Fitting a helical minibinder to an LGFP repeat protein

How can a pair of helices cover a patch of greasy, aromatic side chains while also satisfying the charged and polar groups around it? That was the problem posed by this site on an LGFP repeat-containing protein from Cellulosimicrobium.

Target sequence: ACAQRFERGTLTYRPGTPTVYVIGALHTAWQKEGAESGAFGFPTGAERRSGSHTLQDFERGVLVFTPQATVLRLRTEIAQAWRTNQARLGFPLADEVRVGTDRSQRFERGSVVVRANGSVVISAP

Starting binder sequence: SAAFEKFGVTFERILELFDEEMDRQIDNGLTEESRRDLQELADALAAIKAGVQGLVTYSEEEMAAKIRRFLAVLARMQQ

The target's strands presented F6, L11, Y21 and I23, and its loops added R8, Y13, P15, T19 and E47. The 79-residue minibinder met them mainly with helices 2 and 3. A script chose the mutations, each time altering the best design so far, called the current lead. All structures and outcomes here were computed predictions, and none was measured at the bench.

Trial 1. D23S/Q53E changed the binder's D23, which formed a salt bridge with target R8, and Q53, which hydrogen-bonded to target Y13. The variant was predicted to engage the target more strongly than the starting design, and became the current lead. S23 only grazed R8, E53 kept the Y13 bond, and binder D19 gained a hydrogen bond to the target's E7 backbone. The lost salt bridge was apparently dispensable, perhaps because binder D27 also paired with R8.

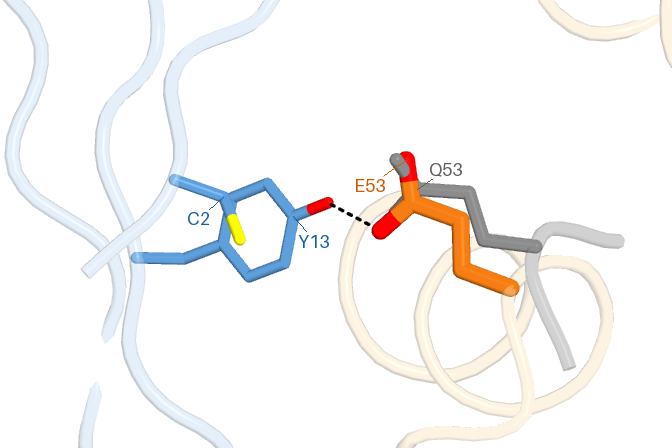
Q53E near target C2 and Y13, with the old side chain gray, the new one orange and target residues blue. In every panel, a dashed line is a polar contact in that particular model; some don't hold up in repeat predictions, and the text doesn't count them.

Trial 2. D27S/E32A/A42L replaced that other partner of R8, along with E32, which had no steady contact, and A42, which rested on target L11. The predicted outcome was a large loss of affinity. The model could not place the binder confidently. Losing the remaining salt bridge or crowding L11 with leucine could each explain it.

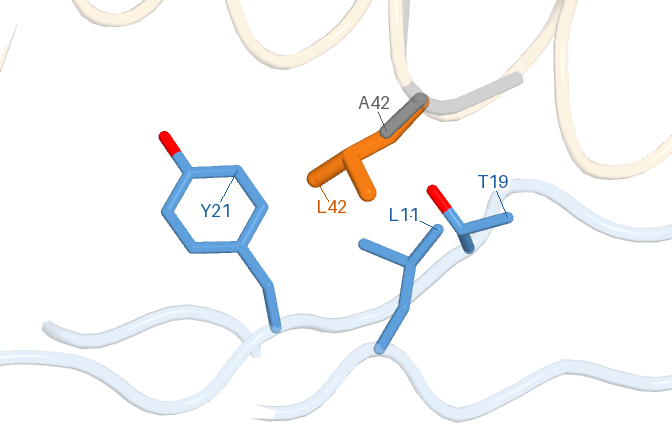
A42L laid onto the earlier design's pose, with target L11, T19 and Y21.

Trial 3. F18W/S23R enlarged two helix 2 residues: F18, which lay against target F6, and S23, at the edge of R8. The pair seemed to hurt predicted binding badly. No reliable pose emerged. Arginine may have repelled R8, and tryptophan may have been too bulky beside F6.

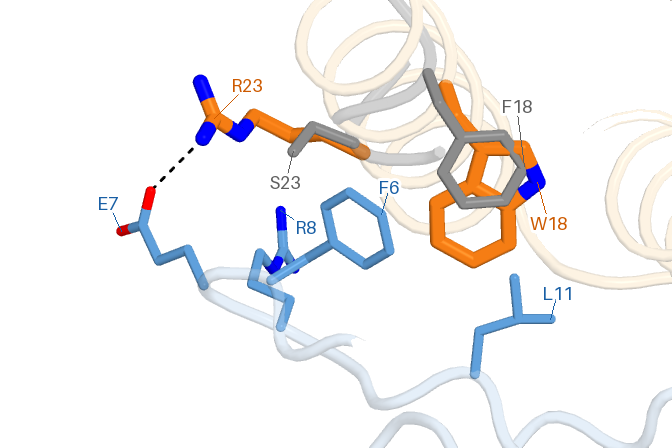
F18W/S23R with target F6, E7, R8 and L11.

Trial 4. F18W/K49F combined the same tryptophan with a change at K49, which hydrogen-bonded to target Q4 and lay along Q4 and Y13. With these mutations, the binder was expected to bind far worse. W18 touched F6 and L11, but F49 left Q4 and Y13 for target C2, and binder L45 lost F6. Two larger rings may have disturbed the helices' seating.

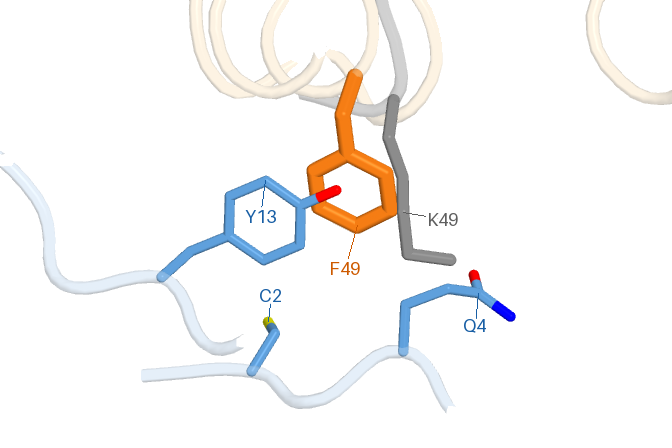
K49F with target C2, Q4 and Y13.

Trial 5. L15Q/E53R/L55F altered L15, which sat on target Q4 and F6, E53, bonded to Y13, and L55, which touched P15. The predicted affinity trailed that of the current lead. Q15 hydrogen-bonded to Q4 but gave up F6, while R53 and F55 found no steady partners. One polar contact probably could not repay those losses.

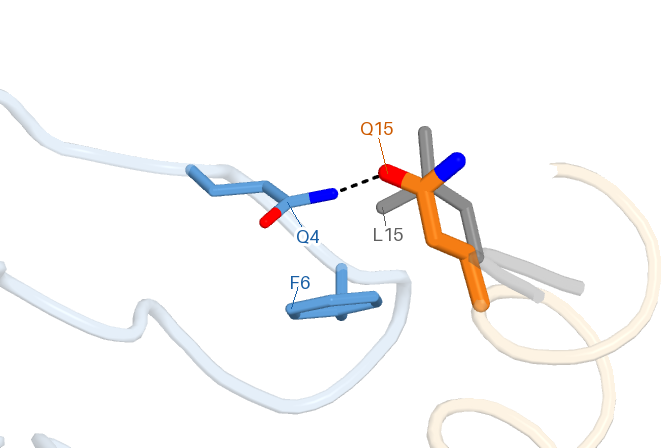
L15Q with target Q4 and F6.

Trial 6. S23D/I26E put acids at S23, beside target R8, and at I26, which leaned on R8 and target I23. The variant was modelled as engaging the target far less strongly than the current lead. Its placement was uncertain. Since the starting design had accommodated D23, suspicion fell on I26E, which put a charge where a hydrocarbon had covered I23.

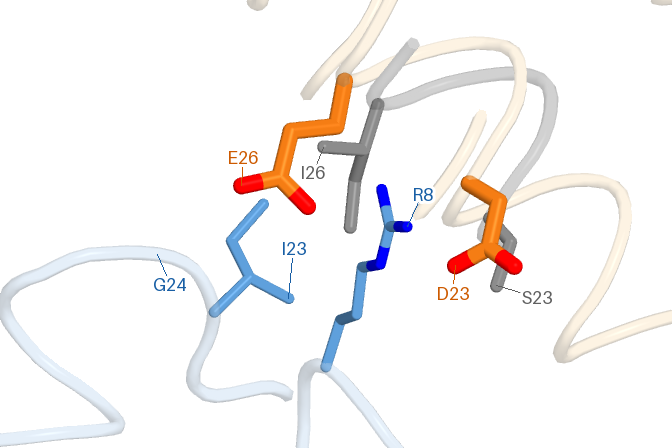
I26E/S23D with target R8, I23 and G24.

Trial 7. F18N/I26E paired that glutamate with asparagine in place of the ring that covered target F6. The prediction was a steep drop in affinity. Again the binder had no dependable pose. Both mutations made hydrophobic contact residues polar, which plausibly weakened the grip of helix 2.

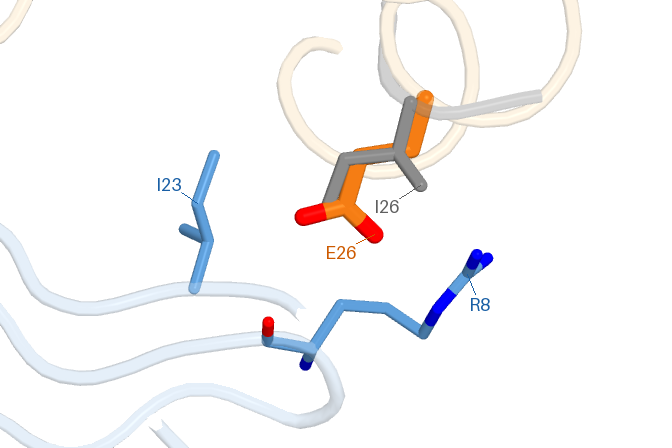
I26E laid onto the earlier design's pose, with target R8 and I23.

Trial 8. A46N/L55R changed A46, tucked against target Y13, and L55, the loop residue on P15. In the model, this appeared to harm binding greatly. N46 kept Y13 and added a hydrogen bond to target T19, while R55 merely brushed Y13. Binder D19 and I26 lost their contacts with E7 and I23, respectively. The new bond likely did not offset the lost packing and the cost of burying an amide.

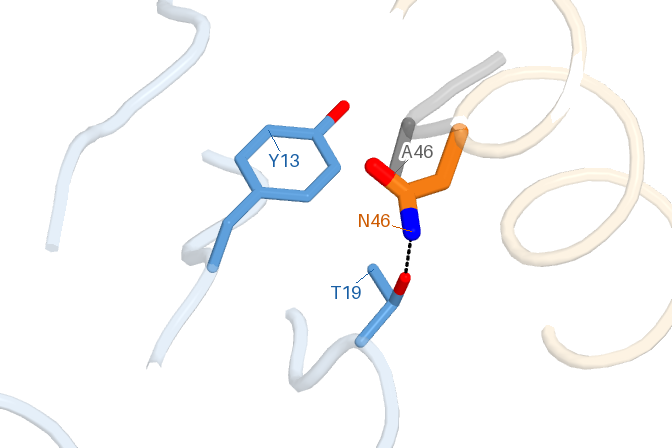
A46N with target Y13 and T19.

Trial 9. S1D/A50M changed two binder residues that had no steady contact with the target. Once these were made, the binder was predicted to bind better, and it became the current lead. D1 remained free, but M50 reached target Y13, R14 and P15. Methionine's long, flexible side chain probably covered loop surface beyond alanine's reach, although it was not tested alone.

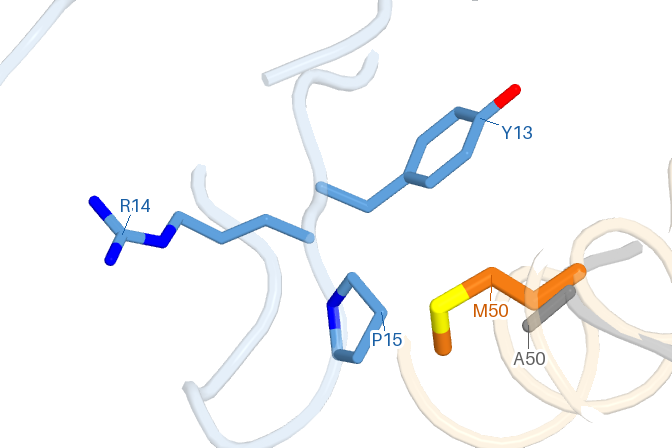
A50M with target Y13, R14 and P15.

Trial 10. M22K/E53D replaced M22, then resting on target R8 and I23, and shortened E53, which lay against Y13 and hydrogen-bonded to it. The computed affinity fell far short of the current lead's. No convincing complex formed. Lysine would bring positive charge near R8 and a greasy patch, while aspartate might not reach Y13.

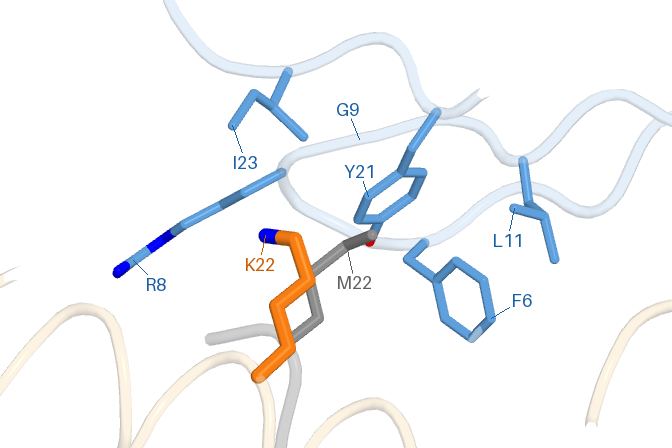
M22K with target F6, R8, G9, L11, Y21 and I23.

Trial 11. F18Y/D19S added a hydroxyl to F18, which touched target F6 and L11, and trimmed D19, which touched F6 and bonded to the E7 backbone. The variant was predicted to engage the target less strongly than the current lead. Y18 kept the ring's contacts and S19 kept F6, but the E7 bond disappeared, and binder M22 and I26 both left target I23. Helix 2 may have shifted once that bond was gone.

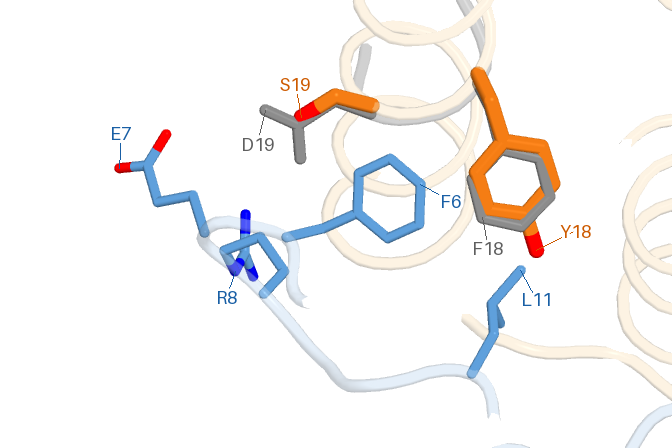
D19S/F18Y with target F6, E7, R8 and L11.

Trial 12. M22F/S23D changed M22, on target R8 and I23, and S23, which skimmed E7 and R8. The predicted outcome was little change in affinity, so the current lead stayed. F22 spread across F6, G9, L11, Y21 and I23, and D23 restored its salt bridge to R8. Position 22 evidently had room for a ring, but the contacts did not explain the lack of gain.

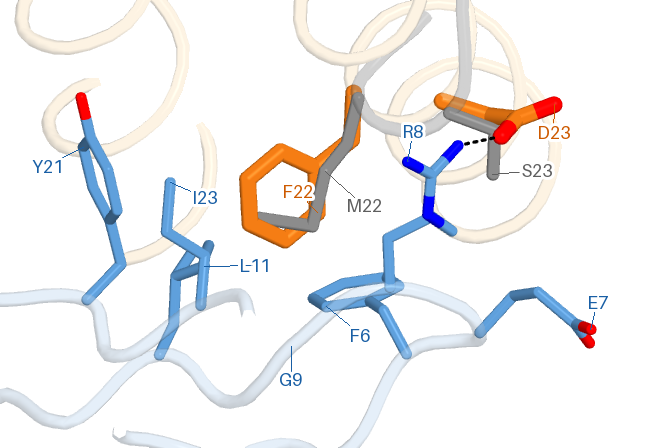
M22F/S23D with target F6, E7, R8, G9, L11, Y21 and I23.

Trial 13. F18M/D43H/M50F altered F18, on target F6 and L11, D43, hydrogen-bonded to T19's side chain and backbone, and M50, on Y13, R14 and P15. The combination seemed very damaging to predicted binding. M18 kept only F6, H43 lost the bond to T19's side chain, and F50 touched only Y13. A rigid ring may have followed that loop less well than methionine, though all three positions gave something up.

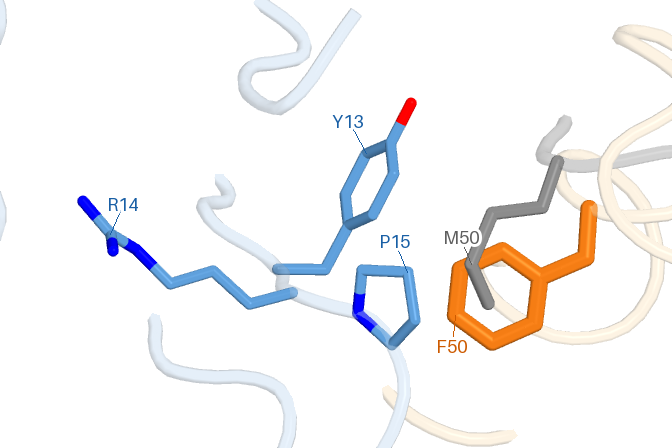
M50F with target Y13, R14 and P15.

Trial 14. R35H/L55V replaced R35, salt-bridged to target E47, and L55, by then only loosely near C2, Y13 and P15. With both mutations, the binder was expected to bind about equally well, and the current lead was kept. H35 hydrogen-bonded to target Y21 and E47, and V55 settled on P15. Those hydrogen bonds may have stood in for the salt bridge.

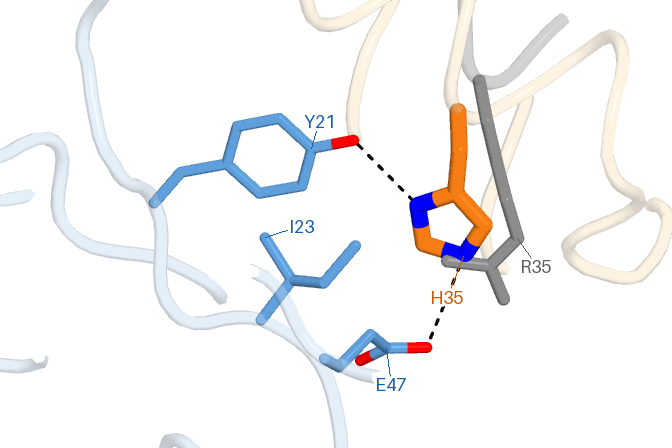
R35H with target Y21, I23 and E47.

Trial 15. M22V/R35Q/E53L changed the binder residues that met target R8 and I23, E47, and Y13, respectively. The predicted affinity lagged far behind the current lead's. V22 had no steady contact, Q35 hardly reached Y21 or E47, and L53 only grazed C2 and Y13. Valine was probably too short, and neither of the others reproduced its predecessor's polar bond.

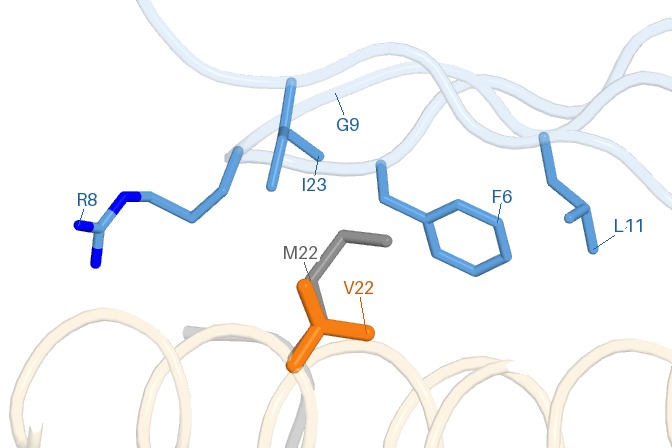
M22V with target F6, R8, G9, L11 and I23.

Trial 16. L15P/F18K/L30F replaced L15, on target Q4 and F6, F18, on F6 and L11, and L30, at the fringe of I23. The variant was predicted to engage the target far more weakly than the current lead. The model found no trustworthy pose. Proline could have distorted helix 2, and lysine would have put a charge against hydrophobic side chains.

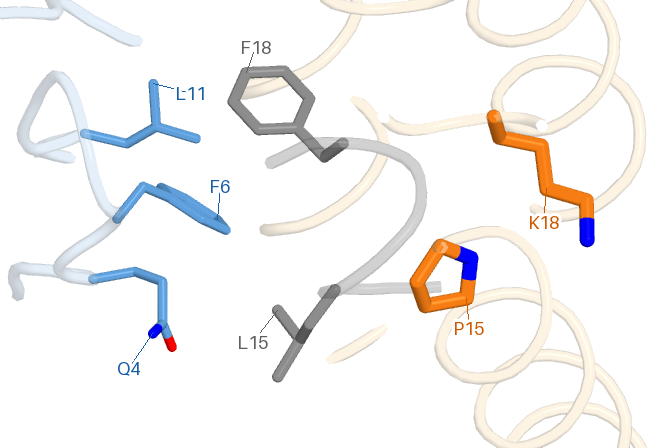
L15P/F18K laid onto the earlier design's pose, with target Q4, F6 and L11.

Trial 17. T31S/K49L/E60T changed T31 and E60, neither in steady contact, and K49, which lay along target Q4 and Y13 and hydrogen-bonded to both. The predicted outcome was a gain of affinity, making this the current lead. S31 and T60 stayed off the target. L49 kept the packing without the hydrogen bonds, binder L55 closed onto Y13 and P15, and M22 reached Y21. Leucine may have preserved lysine's useful hydrocarbon contact without its charge or phenylalanine's bulk, though the other mutations could have contributed.

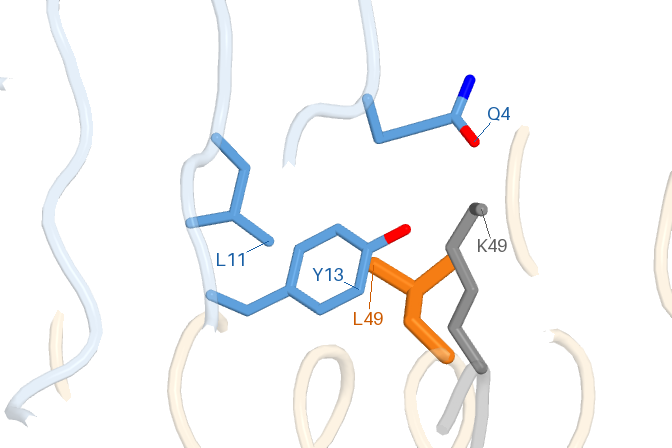
K49L with target Q4, L11 and Y13.

That last design was the best overall. It carried S1D/D23S/T31S/K49L/A50M/Q53E/E60T and was predicted to bind far better than the start, with a confidently modelled interface.

Final binder sequence: DAAFEKFGVTFERILELFDEEMSRQIDNGLSEESRRDLQELADALAAILMGVEGLVTYSTEEMAAKIRRFLAVLARMQQ

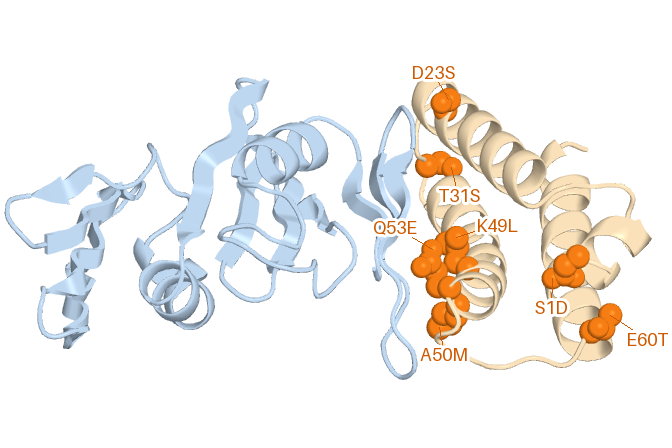
The final complex, with the target pale blue, the binder pale orange and side chains that differ from the start as orange spheres.

Because mutations always came in groups, the preferences at single positions remained inferences. The predictions favored hydrophobic cover over the target's strands: binder L15, F18 and L45 around F6, L38 on Y21, and I26 plus methionine or phenylalanine at 22 over I23. Around target Y13 and P15, they favored leucine at 49, methionine at 50, glutamate at 53 and a modest aliphatic residue at 55, with small alanines retained at 42 and 46.

At the rim, the favored designs kept binder D27 paired with R8, D19 bonded to the E7 backbone, Q39 bonded to the T19 backbone, and arginine or histidine at 35 facing E47. The predictions argued against polar or charged replacements at 15, 18, 22 and 26, positive charge near target R8, and aromatic rings at 49 or 50. New hydrogen bonds did not rescue designs that gave up hydrophobic packing.